# Mutating a nanobody against a Spirosoma TonB family protein

Target, a TonB family protein from Spirosoma (possibly one domain of it): MKTLILSLVAVALSMGQIHAQTLNDDHTFGEVVSKSIRYPELAHQQQKVSEAYVNFKVDAQGKITNMVILNASHVDKSFQQEINRVWQQLPPQSQKYQGDYVLPLSFVLDAKDKIKRAESDASILRQKSGQYTLLKEMVITGYL

Starting nanobody binder, numbered sequentially along the chain: EVQLVESGGGLVQAGGSLRLSCVASGITFGNGTQAWYRQPPGNERDWVATINGDQLIYADSVKGRFTVSRDNAKNTLYLQMNSLEPEDTATYYCWDNKEQIWGQGTLVTVSS

Predicted complex (target, then binder):
């Protein structure tokens, strides 16, 4: 009983570490994004929040390319502009991260808040399942 | 031809300071985005600091000790490194976002 529970947890953690070992934990990506990205001032004043699914590639030279916000119709323009600004300036990543990624990026006004995911957005992620590495959500808090 | 050339590396005792320079030719840094990286012996390149127009950001490992700056009249990027520790030993590289190019690096060795 206890051994089976430990085995199941170990397998799950190992599989997660194989895929999530990774870009979000790397200083050159996770730290740079979190320190570069701002809560847009107009969105903050208007108390807007959003969750964006940022799809991008890391090519064979470590360059971040092909950024697309998969649910752009549900993401206010101010957030889209800020995401574009940061992605255009991201430094090269280690070549070991070559691949296709989706980063859930949430803009919230209280760190405890969670944005309810629209069914159309969830459907987009399901349809592309297996075509990308899903990164751990990154949360940008604007504070009231 | 676009080229970045780093200089100012060398051997320094722990607690010391160095200033690295990166001179660009064939491109103007302007208000663009440049960064410093370092590659410790036996490791991959790791991000150190970025300058991007009105934004300066630093890796947690160097914040408070290192300062990035840019002199556009000299087309030169600087990294002022203070309170150096043996863990700062690395080859330091300059990177430019617009041209997606690297310098050849300058070696910094910090001894105990």
């Amino acid at each position: 009983m206890k051994t089976l529970i430990l085995s199941l947890v170990a397998v799950a953690l190992s599989m997660g570490q194989i895929h999530a070992q990774t870009l979000n934990d790397d200083h050159t990506f996770g730290e740079v994004v979190s320190k570069s990205i701002r809560y847009p001032e107009l969105a903050h004043q208007q108390q807007k929040v959003s969750e964006a699914y940022v799809n991008f590639k890391v090519d064979a030279q470590g360059k971040i390319t092909n950024m697309v916000i998969l649910n752009a119709s549900h993401v206010d323009k101010s957030f889209q502009q800020e995401i574009n600004r940061v992605w255009q300036q991201l430094p090269p990543q280690s070549q070991k991260y070559q691949g296709d990624y989706v980063l859930p990026l949430s803009f919230v006004l209280d760190a405890k808040d969670k944005i309810k995911r629209a069914e159309s957005d969830a459907s987009i992620l399901r349809q592309k399942s297996g075509q990308y590495t899903l990164l751990k959500e990154m949360v940008i808090t604007g504070y009231l | 031809e676009v080229q970045l050339v780093e200089s100012g590396g060398g051997l320094v005792q722990a607690g010391g300071s160095l200033r690295l320079s990166c001179v660009a030719s064939g491109i103007t840094f302007g208000n663009g985005t440049q960064a410093w990286y370092r590659q410790p012996p036996g490791n991959e390149r790791d991000w150190v600091a970025t300058i991007n127009g009105d934004q300066l950001i630093y890796a947690d490992s160097v914040k408070g000790r290192f300062t990035v700056s840019r002199d556009n009249a000299k087309n030169t990027l600087y990294l002022q490194m203070n309170s150096l520790e043996p863990e700062d030993t690395a080859t330091y590289y300059c990177w430019d976002n617009k041209e997606q190019i690297w310098g050849q690096g300058t070696l910094v060795t910090v001894s105990s």

The structures here, and every verdict on whether a mutation raises, lowers or preserves binding, are computed rather than measured.

## Step 1: W95M+Q100N

What happens if two side chains in the binder's CDR3 shrink?

Result: Predicted affinity falls. W95 packs against target P91 and P92, and Q100 against target K63, but the variant cannot be placed reliably. Aromatic rings stack well on prolines, so losing the tryptophan may contribute.

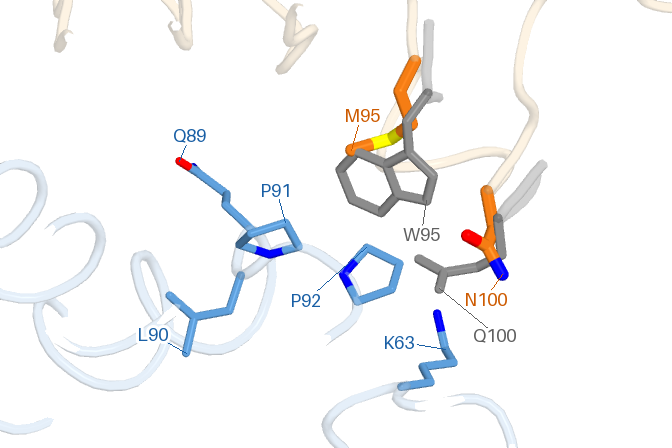
W95M+Q100N near target K63, P91 and P92, with old side chains gray, new ones orange and target residues blue. Dashes in these pictures mark polar contacts in a single prediction; a bond that most other predictions lack is treated as absent in the text.

## Step 2: T33Y+D54F

What about adding aromatic rings to CDR1 and CDR2?

Result: The pair is predicted to weaken binding. T33 hydrogen-bonds to and packs against target Q89, while D54 only grazes target R38. The variant has no dependable model to show which ring is responsible.

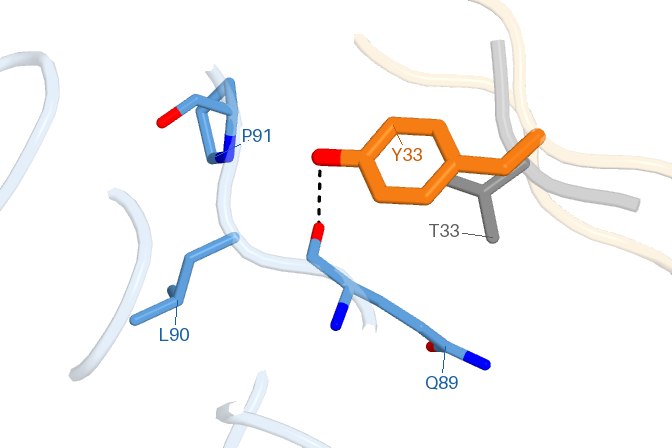
T33Y beside target Q89, L90 and P91.

## Step 3: Q55D+W95L

How does the binder fare with aspartate at 55 and leucine at 95?

Result: The modelled interaction gets weaker, and the docking becomes uncertain. Q55 hydrogen-bonds to the backbone of target K35 and S36. Aspartate, shorter and lacking a donor, may fail to replace it, and leucine may cover the target prolines less well.

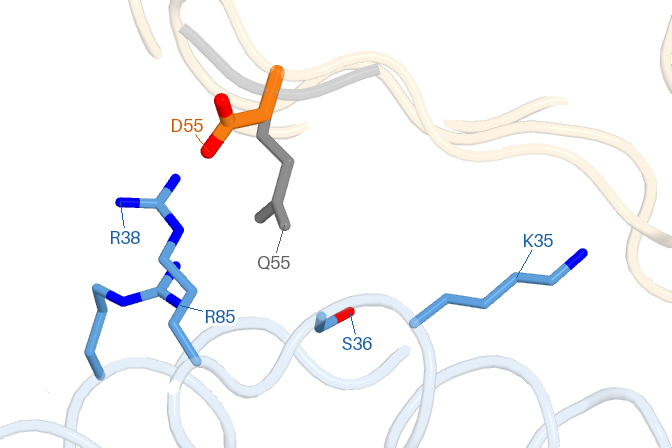
Q55D, overlaid on the earlier pose, near target K35, S36 and R38.

## Step 4: Q100M

Can methionine stand in for the binder's Q100?

Result: This mutation is predicted to be damaging. Q100 lies against target K63, whereas the variant finds no clear position. A polar amide probably suits the lysine's surroundings better than a greasy side chain. The starting sequence remains the working design.

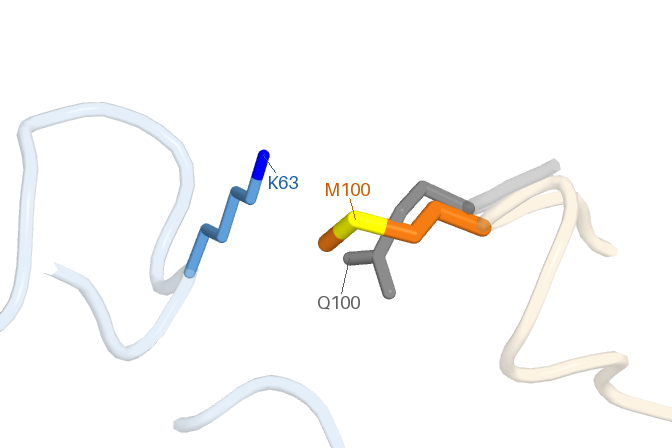
Q100M next to target K63.

## Step 5: Q34N

Does shortening a CDR1 glutamine by one carbon matter?

Result: Predicted affinity rises, and Q34N enters the working design. Neither residue at 34 contacts the target steadily, but binder D46 gains a hydrogen bond to target H27. The effect seems indirect, and the contacts do not explain how it arises.

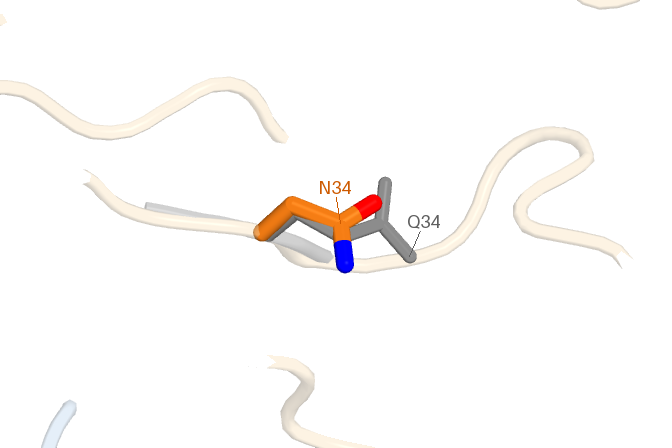
Q34N, with no target residue close enough to draw.

## Step 6: T33F+N52F

Suppose two small polar residues of the binder both become phenylalanine: what follows?

Result: The combination is predicted to be severely damaging. T33 and N52 both rest against target Q89, with N52 also hydrogen-bonding to it, and the variant has no trustworthy placement. Two rings may be hard to accommodate with the loops in their present form.

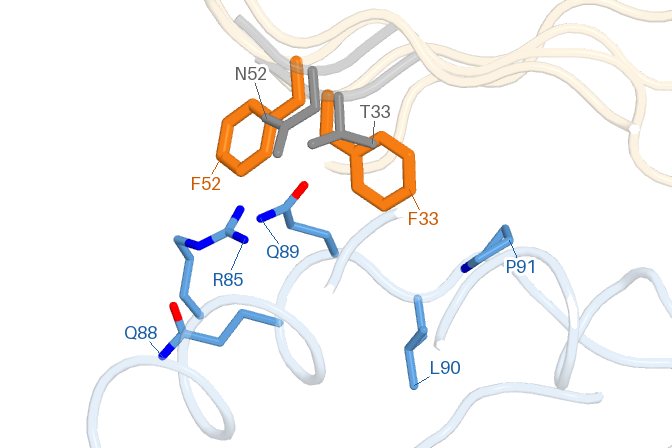
T33F+N52F near target R85, Q88 and Q89.

## Step 7: T33N+N52Q

What if the same two positions grow but stay polar?

Result: Predicted affinity falls sharply. The contacts with target Q89 give way to an unresolved interface. Polarity alone is apparently insufficient, perhaps because hydrogen bonds depend closely on reach and angle.

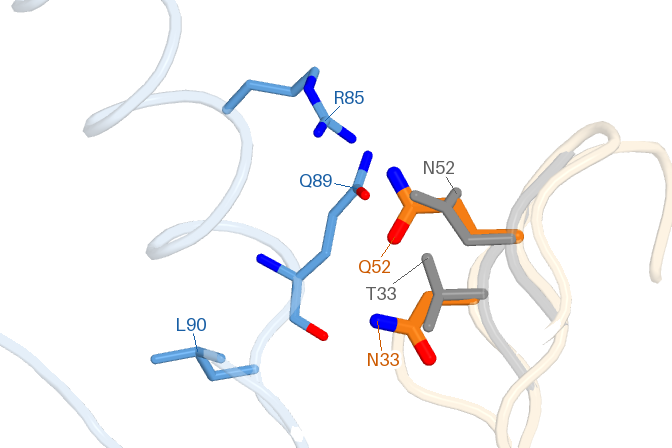
T33N+N52Q, overlaid on the earlier pose, near target R85 and Q89.

## Step 8: G30D+Q55L

What do an acid in CDR1 and a leucine in CDR2 do?

Result: Together they are predicted to weaken binding, and no binding mode stands out. G30 has no lasting target contact, but leucine cannot reproduce the hydrogen bonds from Q55 to the backbone of target K35 and S36. Losing glycine's flexibility could also matter.

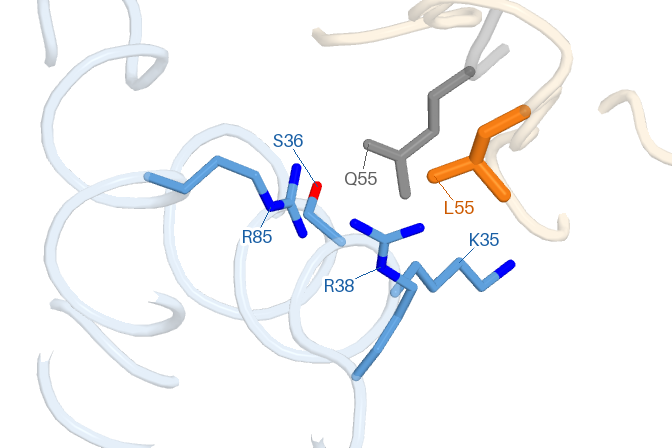
Q55L beside target K35, S36 and R38.

## Step 9: T33F+N97G

How does phenylalanine at 33 behave alongside glycine at 97?

Result: The modelled interaction gets much stronger, and both mutations join the working design. Where T33 meets only target Q89, F33 packs against target V32, S36, V86 and Q89, and its backbone hydrogen-bonds to Q89. Position 97 brushes the target both before and after.

The binder also shifts. Its Y37 trades packing with target T28 for P92, its T50 meets target V32, and its N52 hydrogen-bonds to target S36. Meanwhile binder D46 loses target H27, and W47 leaves target V32. Burying a ring against two valines plausibly helps, and glycine may permit the shift, but neither mutation is tested alone.

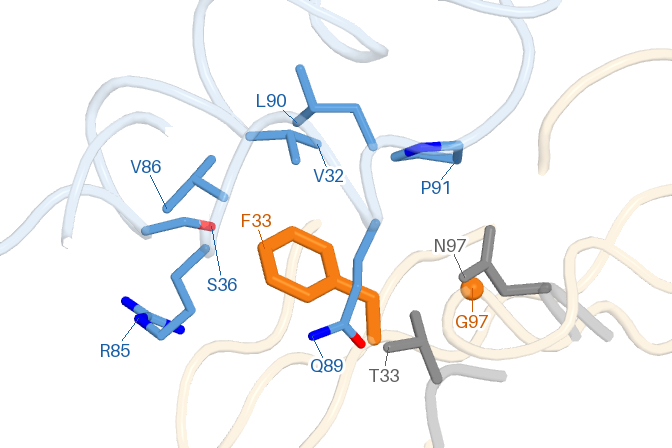
T33F+N97G with target V32, S36, V86 and Q89.

## Step 10: F33Y+T50S

What comes of adding a hydroxyl at 33 and removing a methyl at 50?

Result: Predicted affinity drops steeply, leaving the binder's position undefined. F33 and T50 both pack against target V32. A hydroxyl may be costly to bury there, and serine offers less nonpolar surface.

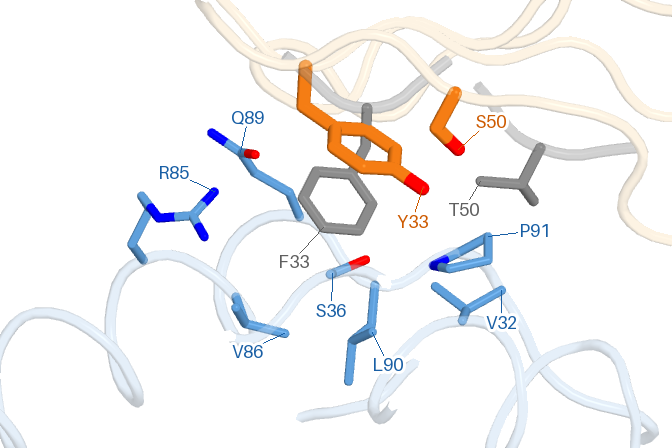
F33Y+T50S near target V32, S36 and V86.

## Step 11: G32T+F33Y

And if tyrosine at 33 comes with threonine at 32?

Result: This too is predicted to be very damaging, with no credible complex. G32 only skims target Q89, whereas F33 sits against target V32 and V86. Every variant containing Y33 has fared worse, which casts suspicion on the hydroxyl without isolating it.

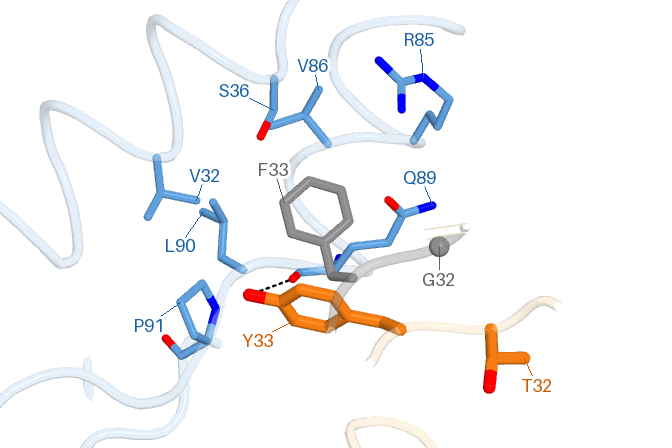
G32T+F33Y near target V32, V86 and Q89.

## Step 12: T50V+W95Y

Can valine and tyrosine replace their relatives threonine and tryptophan?

Result: The modelled interaction gets far weaker. T50 touches target V32 and W95 spans target L90, P91 and P92, but the variant's contacts cannot be assigned. Tyrosine may be too small for that stretch, or threonine's hydroxyl may matter.

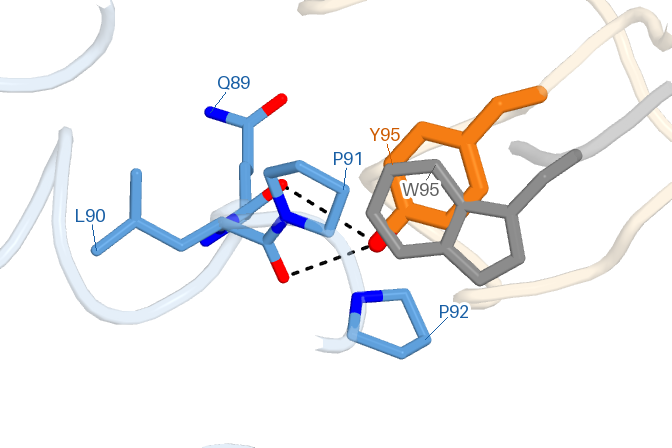
W95Y beside target L90, P91 and P92.

## Step 13: Y58A+W95Y

What if tyrosine at 95 is instead paired with alanine at 58?

Result: Predicted affinity again falls a long way, and the pose is unreliable. Y58 makes only glancing contact with target H27, so losing W95 from the target prolines is the likelier cause, though Y58 might support the binder's own fold.

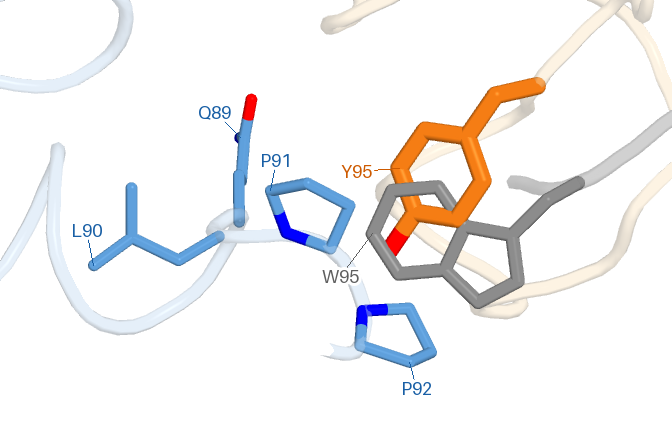
W95Y with target Q89, L90, P91 and P92.

## Step 14: T50I+W95S

How about more bulk at 50 and much less at 95?

Result: The pair is predicted to weaken binding greatly, and no settled arrangement emerges. Serine is unlikely to cover target L90, P91 and P92 as W95 does, while isoleucine may fit against target V32 less well than T50.

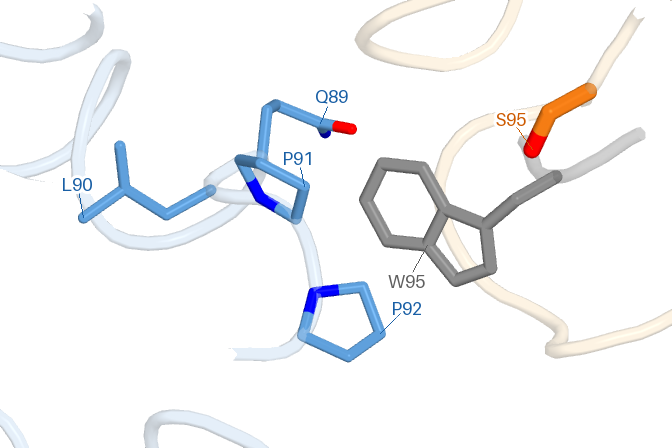
W95S near target L90, P91 and P92.

## Step 15: G32W+A35G

What happens when CDR1 gains a tryptophan and loses a methyl group?

Result: The change is predicted to be heavily damaging. Binder G32 and A35 scarcely reach target Q89 and P91, respectively, and the variant cannot be docked with confidence, so contacts explain little. The loop's shape may be disturbed.

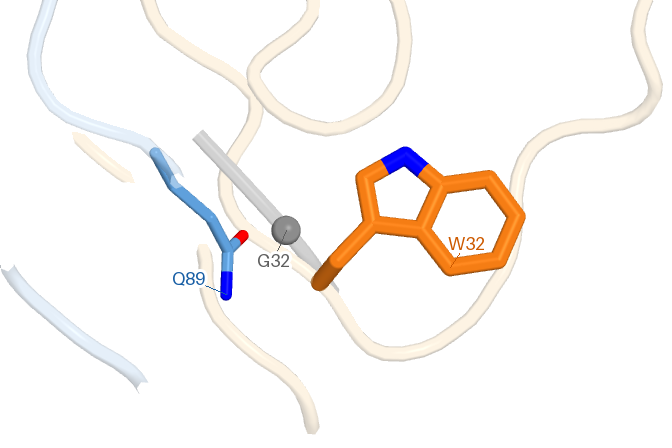
G32W next to target Q89.

## Step 16: N52F+Y58F

What do two phenylalanines in CDR2 do?

Result: They are predicted to be advantageous, and the working design takes both. N52's hydrogen bond to target S36 is replaced by F52 packing against target V32, K35 and S36. Binder Q55 switches from packing against target K35 to hydrogen-bonding with its backbone, and I57 now packs against that lysine. Position 58 still only grazes target H27, making F52 the likelier contributor.

The F33 and F52 pair from step 6 is now present, this time with G97 and F58, so its value appears to depend on context.

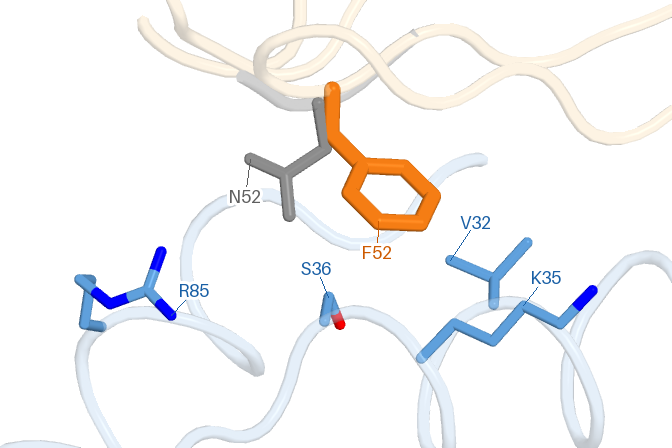
N52F beside target V32, K35 and S36.

## Step 17: F52Q

Can glutamine take the place of the ring at 52?

Result: The modelled interaction gets much weaker. F52 lies across target V32, K35 and S36, while the variant has no convincing placement. This single mutation suggests that a flat, nonpolar ring suits that helical surface better than a long, flexible amide.

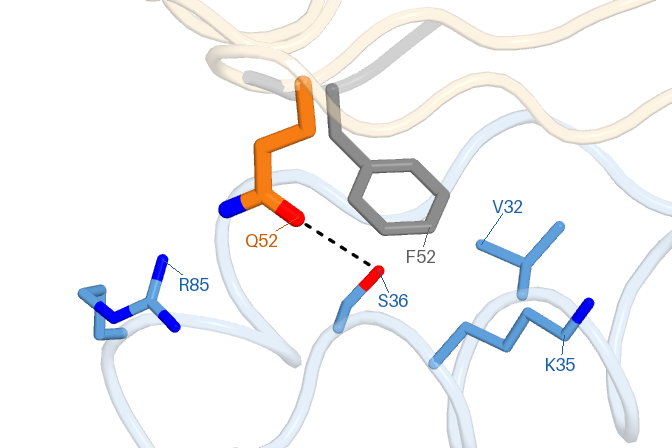
F52Q near target V32, K35 and S36.

## What this target wants from a binder

The best design carries Q34N+T33F+N97G+N52F+Y58F and is predicted to bind far more strongly than the start, with a confidently modelled interface.

Its sequence: EVQLVESGGGLVQAGGSLRLSCVASGITFGNGFNAWYRQPPGNERDWVATIFGDQLIFADSVKGRFTVSRDNAKNTLYLQMNSLEPEDTATYYCWDGKEQIWGQGTLVTVSS

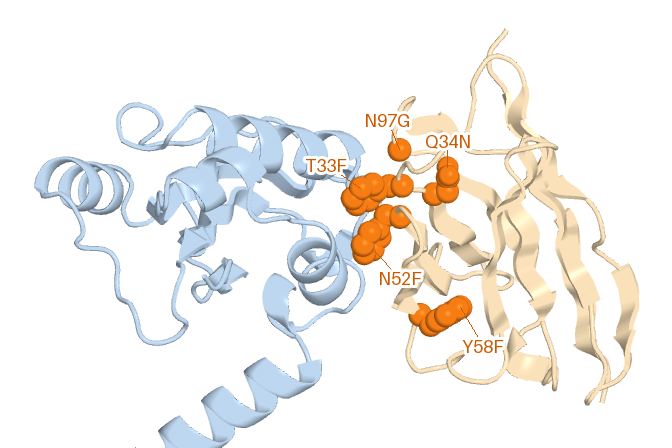
The whole final complex, with the target pale blue, the binder pale orange and mutated side chains as orange spheres.

The predictions favor aromatic packing on two target patches. On the helices, binder F33 and F52 cover target V32 and S36, with F33 extending to V86 and Q89, and binder T50 and I57 adding to the packing. On the loop, binder W95 covers target L90, P91 and P92, joined at P92 by binder Y37 and W102.

They also favor glutamines at binder positions 55 and 100, which hydrogen-bond to the target backbone at K35 and Q88, respectively. Binder N34 and G97 are worth keeping, although any benefit is probably indirect.

The predictions argue directly against F52Q and Q100M. On the less certain evidence of paired mutations, they also discourage tyrosine at 33, smaller residues at 95, bulk at 32 and replacing T50 or Q55.